# Minibinder design against a MarR family regulator

The target is a MarR family DNA-binding transcriptional regulator from Hyphomicrobiales.

Target sequence: MFLRDISEDGYEAYRSAQAQKDYALSIQEDLDDLRLGERSGGDQDHRGEVRLWLRLLACSTLIEAELRRQFRENFNFTLPRFDILAQLDREPGGLVQGELSKRLMVSQANVTPIIERLIADGFVTRSPSNLDRRIQIICLTIEGRQKFRRMAKKHNAWLADAMAGFPEEEIEEIGKKLALLKRTLIANRSEPQR

Starting binder: DLLERYLDVFRRAYASDDPDAVLAEAPEPTNASLFSDGDDGDVAVAERFLEGLRTVKGPDDVELAKELLATAILILEEAAERERRR

Co-folded model of the target and the binder:
């Protein structure tokens, strides 16, 4: 009900954007078309970028809200806990807690309490490194890996259901445009701002 | 309670001819984290939408603002319903 009921209005708004997709899909053409189509008297030259960012915000938040609901309802679990287990599943030898925070792009202050909960629940361990006992290594337990693998199977199905009715070719096109955008954003972080 | 306050502001802004004036009544930021086990995640969502809505300017963006408000209301109504069932 949550995404599906709102998705009829959102789906029709998406359909309107799809009808305009035949004009230009490159970032350069999209920017030019948006600027030419806007007749606001030149008040905001960057309204295309703001609209893009806000629609990315809306879409990402809708997806995350659905995943949070599904994790809670089916596993009594949270998305942050799942994300930690996912990183650890990729590293059988474990991760230093600082590296875990870096990969998740969150502060250690936000990660530490969730790690403590996962330890208390028996899903991860924390132990000193053999190379340097001052360094703490976070690892999955057998039970943690098993729980993660069950959740990962469901996670993919939940995403597919959330996007039901969205055409496969559009997923691929958006993926290509987002890859280009990511490269642009990264490049601009490496250059001085004027 | 904080979640219900955000819902009230967003609903009134959605119905208003002057959404910016209504959005100025929003609760004071708490710096809640999206990376949280608790209900802080729902408040963090509301705070992100508010920040985004405050960047929307001009008459050409009114439709986008209404779209964002509708999305925020949908997400936060589900969260508020969950809280009431606790």
């Amino acid at each position: 009900m949550f995404l599906r009921d709102i998705s009829e209005d959102g789906y029709e708004a998406y359909r309107s954007a799809q009808a305009q997709k035949d004009y230009a899909l490159s970032i350069q053409e999209d920017l030019d078309d948006l600027r030419l189509g806007e007749r606001s008297g030149g008040d905001q030259d960057h309204r295309g970028e703001v609209r893009l960012w806000l629609r990315l915000l809306a879409c990402s938040t809708l997806i995350e809200a659905e995943l949070r609901r599904q994790f809670r309802e089916n596993f009594n679990f949270t998305l942050p806990r799942f994300d930690i287990l996912a990183q650890l599943d990729r590293e059988p030898g474990g991760l230093v807690q600082g590296e875990l925070s870096k990969r998740l792009m969150v502060s250690q202050a936000n990660v530490t309490p969730i790690i403590e909960r996962l330890i208390a629940d028996g899903f991860v361990t924390r132990s000193p490194s053999n190379l340097d006992r001052r360094i703490q290594i976070i690892c999955l337990t057998i039970e943690g890996r098993q729980k993660f693998r069950r959740m990962a199977k469901k996670h993919n199905a939940w995403l597919a259901d959330a996007m039901a009715g969205f055409p496969e070719e559009e997923i691929e096109e958006i993926g290509k445009k987002l890859a280009l955008l990511k490269r642009t954003l990264i490049a601009n972080r490496s250059e001085p701002q004027r | 309670d904080l979640l219900e306050r955000y819902l009230d502001v967003f609903r009134r802004a959605y119905a208003s001819d002057d959404p910016d004036a209504v959005l100025a009544e929003a609760p004071e930021p708490t710096n809640a984290s999206l990376f949280s086990d608790g209900d802080d995640g729902d408040v963090a969502v509301a705070e992100r939408f508010l920040e985004g809505l405050r960047t929307v300017k001009g008459p050409d963006d009114v439709e986008l603002a209404k779209e964002l408000l509708a999305t925020a209301i949908l997400i936060l109504e589900e969260a508020a319903e969950r809280e009431r069932r606790r």

All structures and binding effects described here are computed predictions, not experimental findings.

## The helical face

Step 1. Swapping in F49Y is predicted to make the design a stronger binder. In binder helix 3, F49 packs against target L57 and T61. Tyrosine keeps that packing and adds a hydrogen bond to T61, which probably outweighs the loss of a contact between binder V45 and the same threonine. The variant becomes the running best.

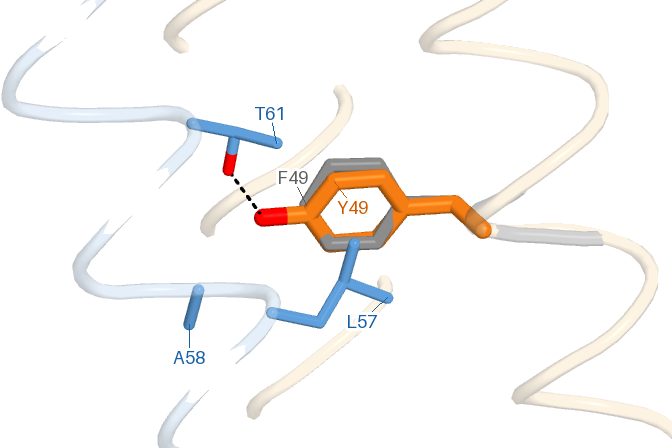
F49Y beside target L57, A58 and T61, with the old side chain in gray, the new one in orange and target residues in blue. Throughout, dashed lines are the polar contacts of just the one model drawn; the description keeps to bonds found in a majority of the models.

Step 2. For the L74W variant, predicted affinity stays about level with the running best. L74, in binder helix 4, rests on target A24, whereas the bulkier tryptophan meets target I6 and L62. The binder shifts, and its Y14 loses a hydrogen bond to target D30. The gains and losses may cancel, and L74 stays.

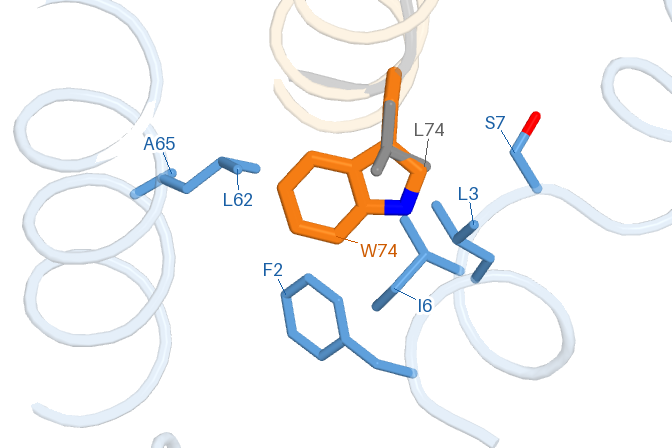
L74W with target F2, L3, I6, S7, L62 and A65.

## The loop and its flanking helices

Step 3. Adding D37V/E78W should make binding much weaker. Binder loop residue D37 forms a salt bridge with target R81 and a hydrogen bond to T78, and packs against both and I114. Binder E78, in helix 4, has no consistent partner. The variant cannot be placed reliably on the target and is dropped. Valine can make neither of the aspartate's polar interactions, a likely cause, although the tryptophan may contribute.

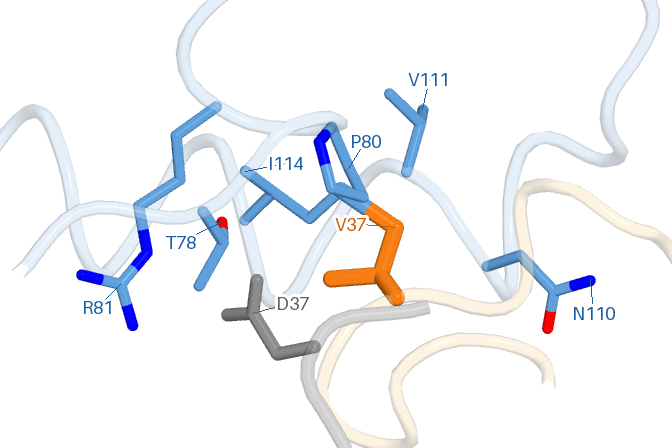
D37V with target T78, P80, R81 and I114.

Step 4. When you put F35V/Y49S/T55Y into the binder, predicted affinity falls sharply. Binder F35 reaches from the loop into a hydrophobic pocket of target P80, I84, L104, V106, V111 and I114. Valine is much smaller, and serine removes the ring that Y49 lays on target L57 and T61. Binder T55, in helix 3, only grazes target V50, W53 and L54. No dependable binding mode emerges, plausibly because both aromatic rings are gone, and the set is discarded.

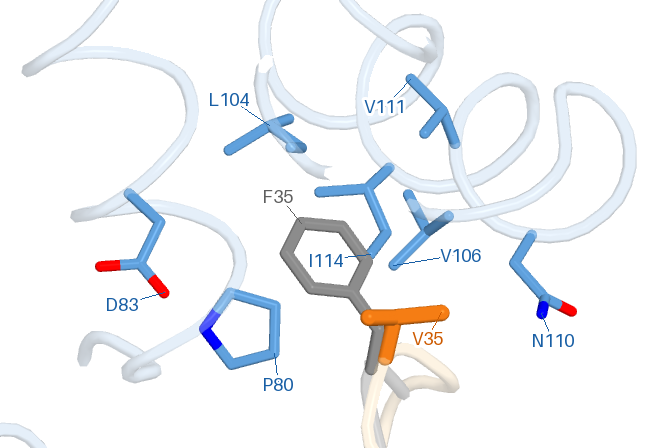
F35V with target P80, L104, V106, V111 and I114.

Step 5. The predicted outcome for R85N is essentially no change in affinity. Near the end of binder helix 4, neither arginine nor asparagine makes lasting contact with the target, so there is probably little to gain or lose. The running best keeps R85.

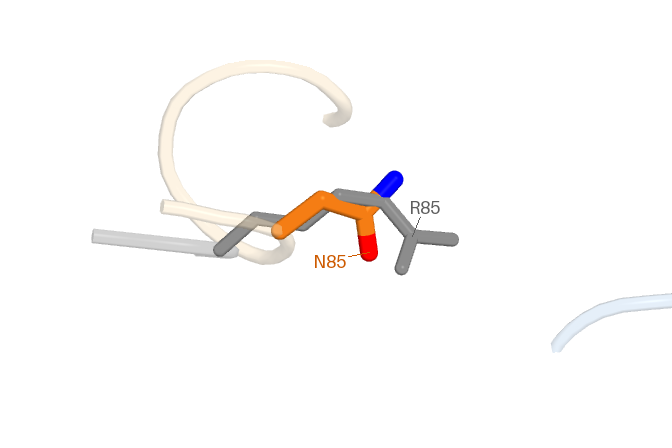
R85N, with no target residue close enough to be drawn.

## Along helices 3 and 4

Step 6. Swapping in Y49I/T55M/I75S is expected to leave a weaker binder. I49 still touches target T61 but loses the hydrogen bond and the packing on L57. Binder I75, in helix 4, lies against target T61, L62 and A65, while serine only brushes T61 and A65. The binder moves, and the bond from its Y14 to target D30 breaks. New packing, including binder M55 on target W53, apparently does not compensate, and none of these mutations is kept.

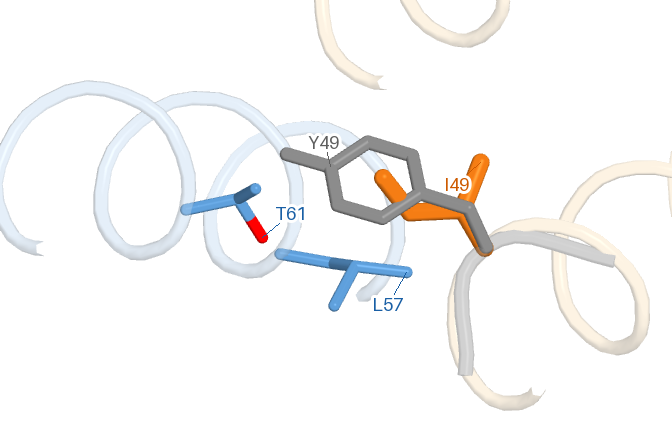
Y49I with target L57 and T61.

Step 7. For the G41A/R82Y variant, predicted affinity rises. In binder helix 4, R82 holds its positive charge close to target R72. Tyrosine packs against that arginine without the repulsion. In helix 3, G41 has no regular contact and alanine just reaches target R68, though alanine also generally stabilizes helices. Either mutation could be responsible, and the gain comes despite binder E78 now lying near the like-charged target E66. Both enter the running best.

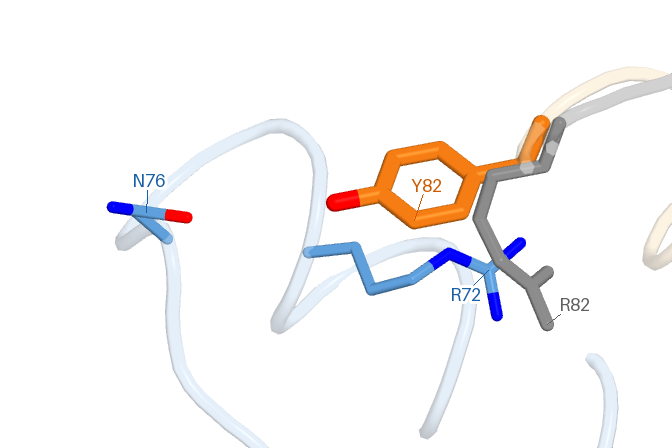
R82Y with target R72 and N76.

Step 8. Adding I75V should make binding far weaker. Valine, shorter by a methylene group, keeps the contacts with target T61 and A65 but no longer reaches L62. The binder settles differently, with its K66, A70 and T71 gaining contacts on target L31, I27 and A58. Such a large penalty for so small a change suggests that a close fit here helps position helix 4. I75 stays.

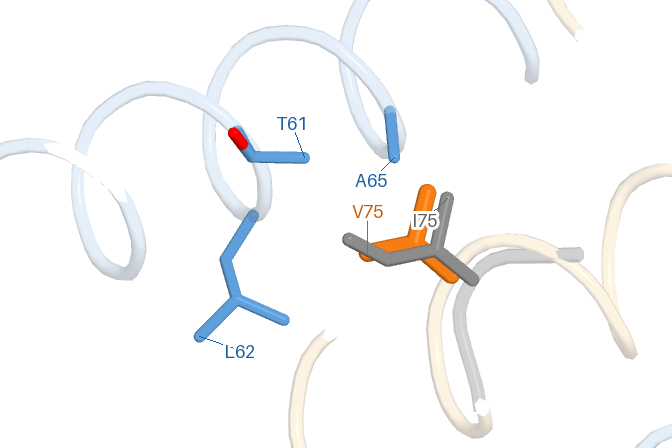
I75V with target T61, L62 and A65.

## The loop and the charged edges

Step 9. When you put D37W/E81P/R84Q into the binder, modelled affinity drops steeply. Tryptophan gives up the interactions of D37 with target T78 and R81 and finds no stable replacement. As the binder shifts, its S33 loses a hydrogen bond to target N110 and its F35 loses touch with target I84. Binder positions 81 and 84 have no persistent contacts before or after, but proline could distort helix 4, so the loss cannot be assigned to D37W alone. The variant is set aside.

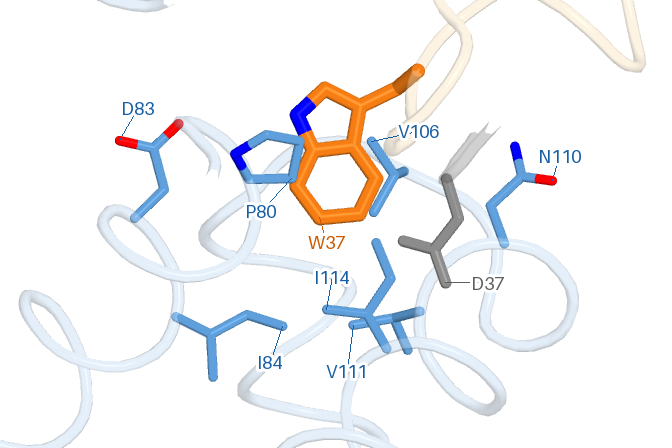
D37W with target P80, D83, I84, V106, N110, V111 and I114.

Step 10. The predicted outcome for L34A/E63D/E83Q is a gain of affinity. In binder helix 4, E63 packs against target L34, whereas the shorter aspartate forms a salt bridge with target R39. In the binder loop, L34 makes a backbone hydrogen bond to target R68, while alanine only skims target P80. Binder position 83 stays without a steady partner. The new salt bridge may explain the gain, as may the end of the close approach between binder E78 and target E66. All three mutations are carried forward.

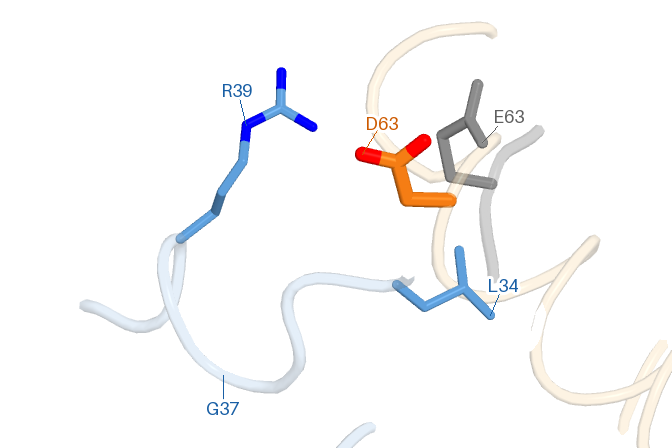
E63D with target L34, G37 and R39.

Step 11. Swapping in D60E/E67I is predicted to give a weaker binder. In the loop before binder helix 4, D60 makes a backbone hydrogen bond to target R47, which glutamate trades for a salt bridge. Within the helix, E67 packs on target L34 and L36, but isoleucine touches only L34. Losing the backbone bond or the reach of E67 could account for the result; a new salt bridge evidently does not guarantee a gain. The running best is unchanged.

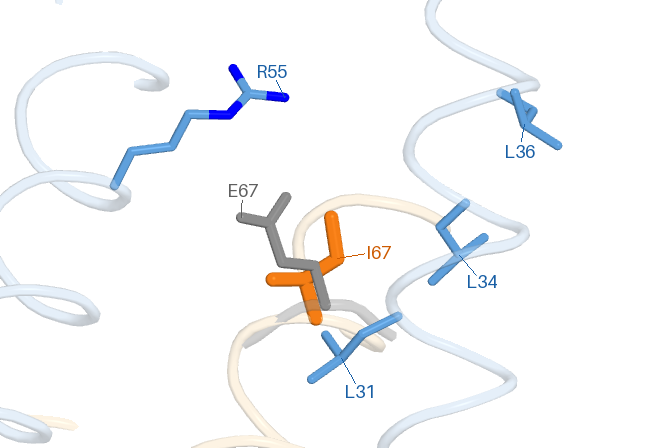
E67I with target L31, L34, L36 and R55.

## The loop pocket and the surface around target T61

Step 12. For the Y49K variant, computed affinity falls a long way. Lysine replaces the ring that packs on target L57 and T61 and hydrogen-bonds to T61, and the binder no longer has a well-defined position. A flexible, charged chain is probably a poor cover for this largely nonpolar patch. Y49 is retained.

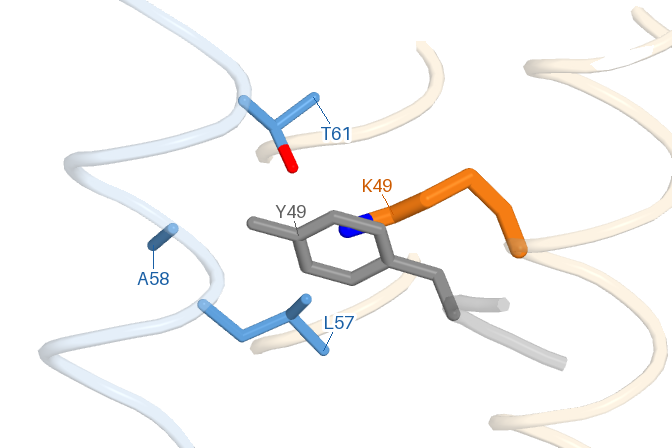
Y49K with target L57, A58 and T61.

Step 13. Adding D37T/E67T/T71V should weaken binding greatly. Threonine at binder position 37 cannot form the salt bridge to target R81. The other mutations alter helix 4, where E67 contacts target L34 and L36 and T71 contacts target L62. The modelled complex is too uncertain to show new contacts, and the set is rejected. Each variant lacking D37 fares badly, which points to its carboxylate, though each also carries other mutations.

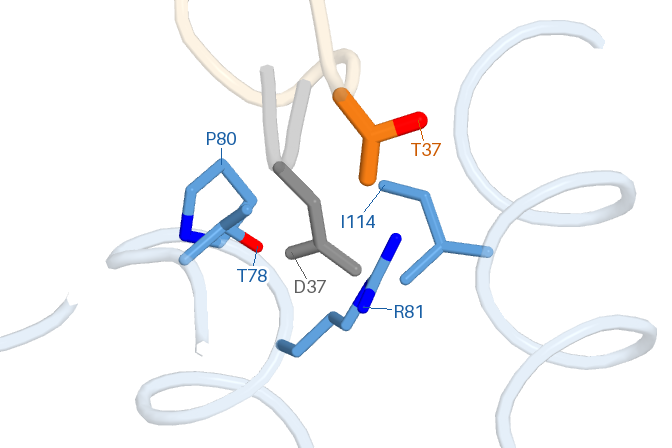
D37T with target T78, P80, R81 and I114.

Step 14. When you put F35L into the binder, predicted affinity falls heavily. Leucine still touches target P80, V106 and I114 but loses I84, L104 and V111. Nearby, binder S33 loses its hydrogen bond to target N110. Hydrophobicity alone seems insufficient: the pocket appears to need the size and shape of the ring. F35 stays.

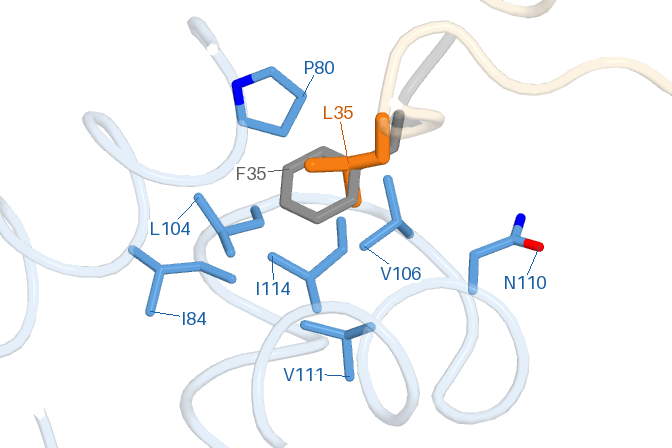
F35L with target P80, I84, L104, V106, V111 and I114.

Step 15. The predicted outcome for I75N is a loss of affinity. Asparagine packs on target T61 and hydrogen-bonds to its side chain and backbone, but abandons L62 and A65. Other contacts appear, including a salt bridge from binder R48 to target E64. These seem only partly to offset the lost nonpolar packing, and the mutation is not adopted.

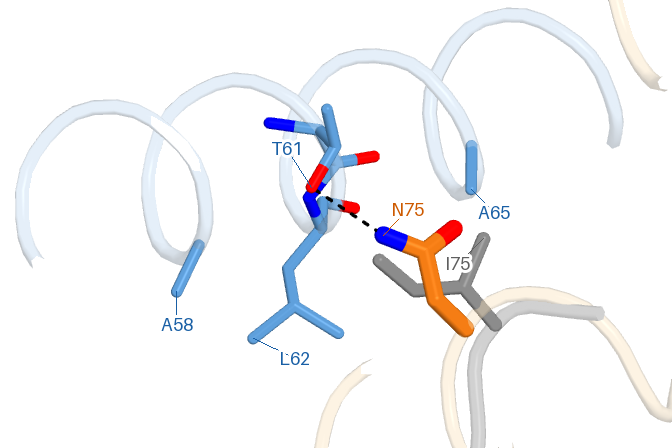
I75N with target A58, T61, L62 and A65.

Step 16. Swapping in L68F is expected to leave an about equally good binder. In binder helix 4, L68 touches target L54, and phenylalanine extends the contact to L57 and A58. Binder T55 meanwhile loses its packing on target W53, which may cancel the benefit. The running best keeps L68.

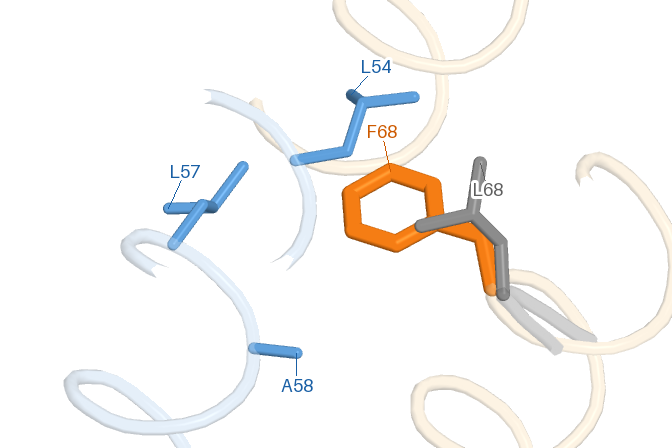
L68F with target L54, L57 and A58.

Step 17. For the Y49F/I75V/Y82R variant, predicted affinity falls. F49 keeps its packing but lacks the hydrogen bond to target T61, V75 loses target L62, and R82 restores the like charge beside target R72. Binder L68 and T71 gain contacts with target L57 and A58. The loss is milder than for I75V in step 8, on an earlier design, and the contacts do not clearly explain why. The variant is not kept.

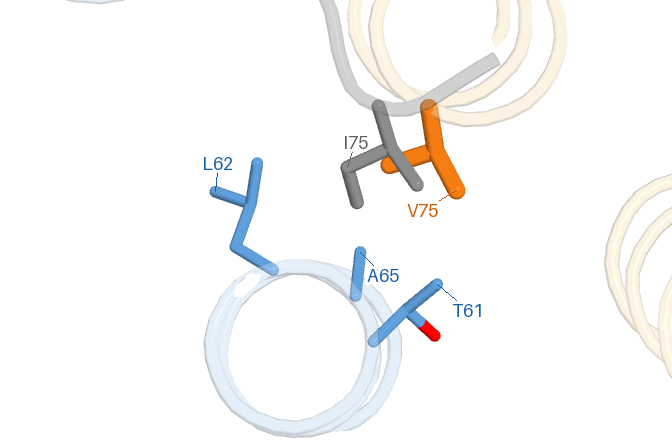
I75V with target T61, L62 and A65.

## The final design and the target's preferences

The best design overall comes from step 10 and carries L34A/G41A/F49Y/E63D/R82Y/E83Q. It is predicted to bind far better than the starting design, with a confidently modelled interface.

Final binder: DLLERYLDVFRRAYASDDPDAVLAEAPEPTNASAFSDGDDADVAVAERYLEGLRTVKGPDDVDLAKELLATAILILEEAAEYQRRR

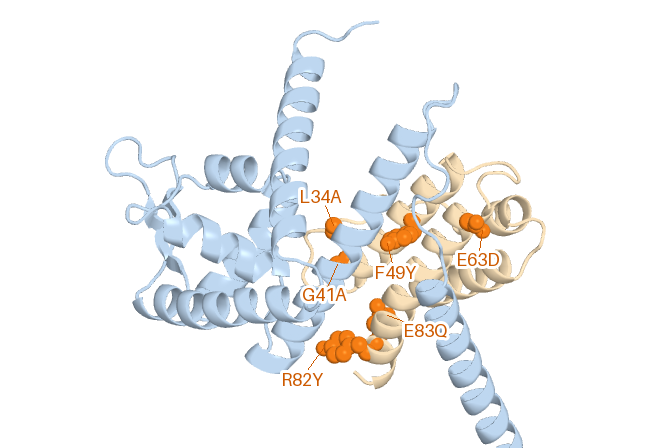
The final complex, with the target in pale blue, the binder in pale orange and side chains that differ from the start as orange spheres.

The predictions favor a binder that grips with both its loop and its helices. In the loop, they favor phenylalanine at position 35 to fill the pocket around target I84, L104 and V111, and probably aspartate at 37 to pair with target T78 and R81. On the helices, they favor tyrosine at 49, which both packs and hydrogen-bonds on target T61, and isoleucine at 75, which spans target T61, L62 and A65.

At the edges, the predictions lean toward aspartate at binder position 63 near target R39 and tyrosine at 82 against target R72, although both arrive with other mutations. Extra bulk at binder positions 68 and 74 is tolerated without predicted gain. The changes to avoid are smaller side chains at 35, lysine at 49, shorter or polar residues at 75 and, less certainly, removal of the charge at 37 or a positive charge facing target R72.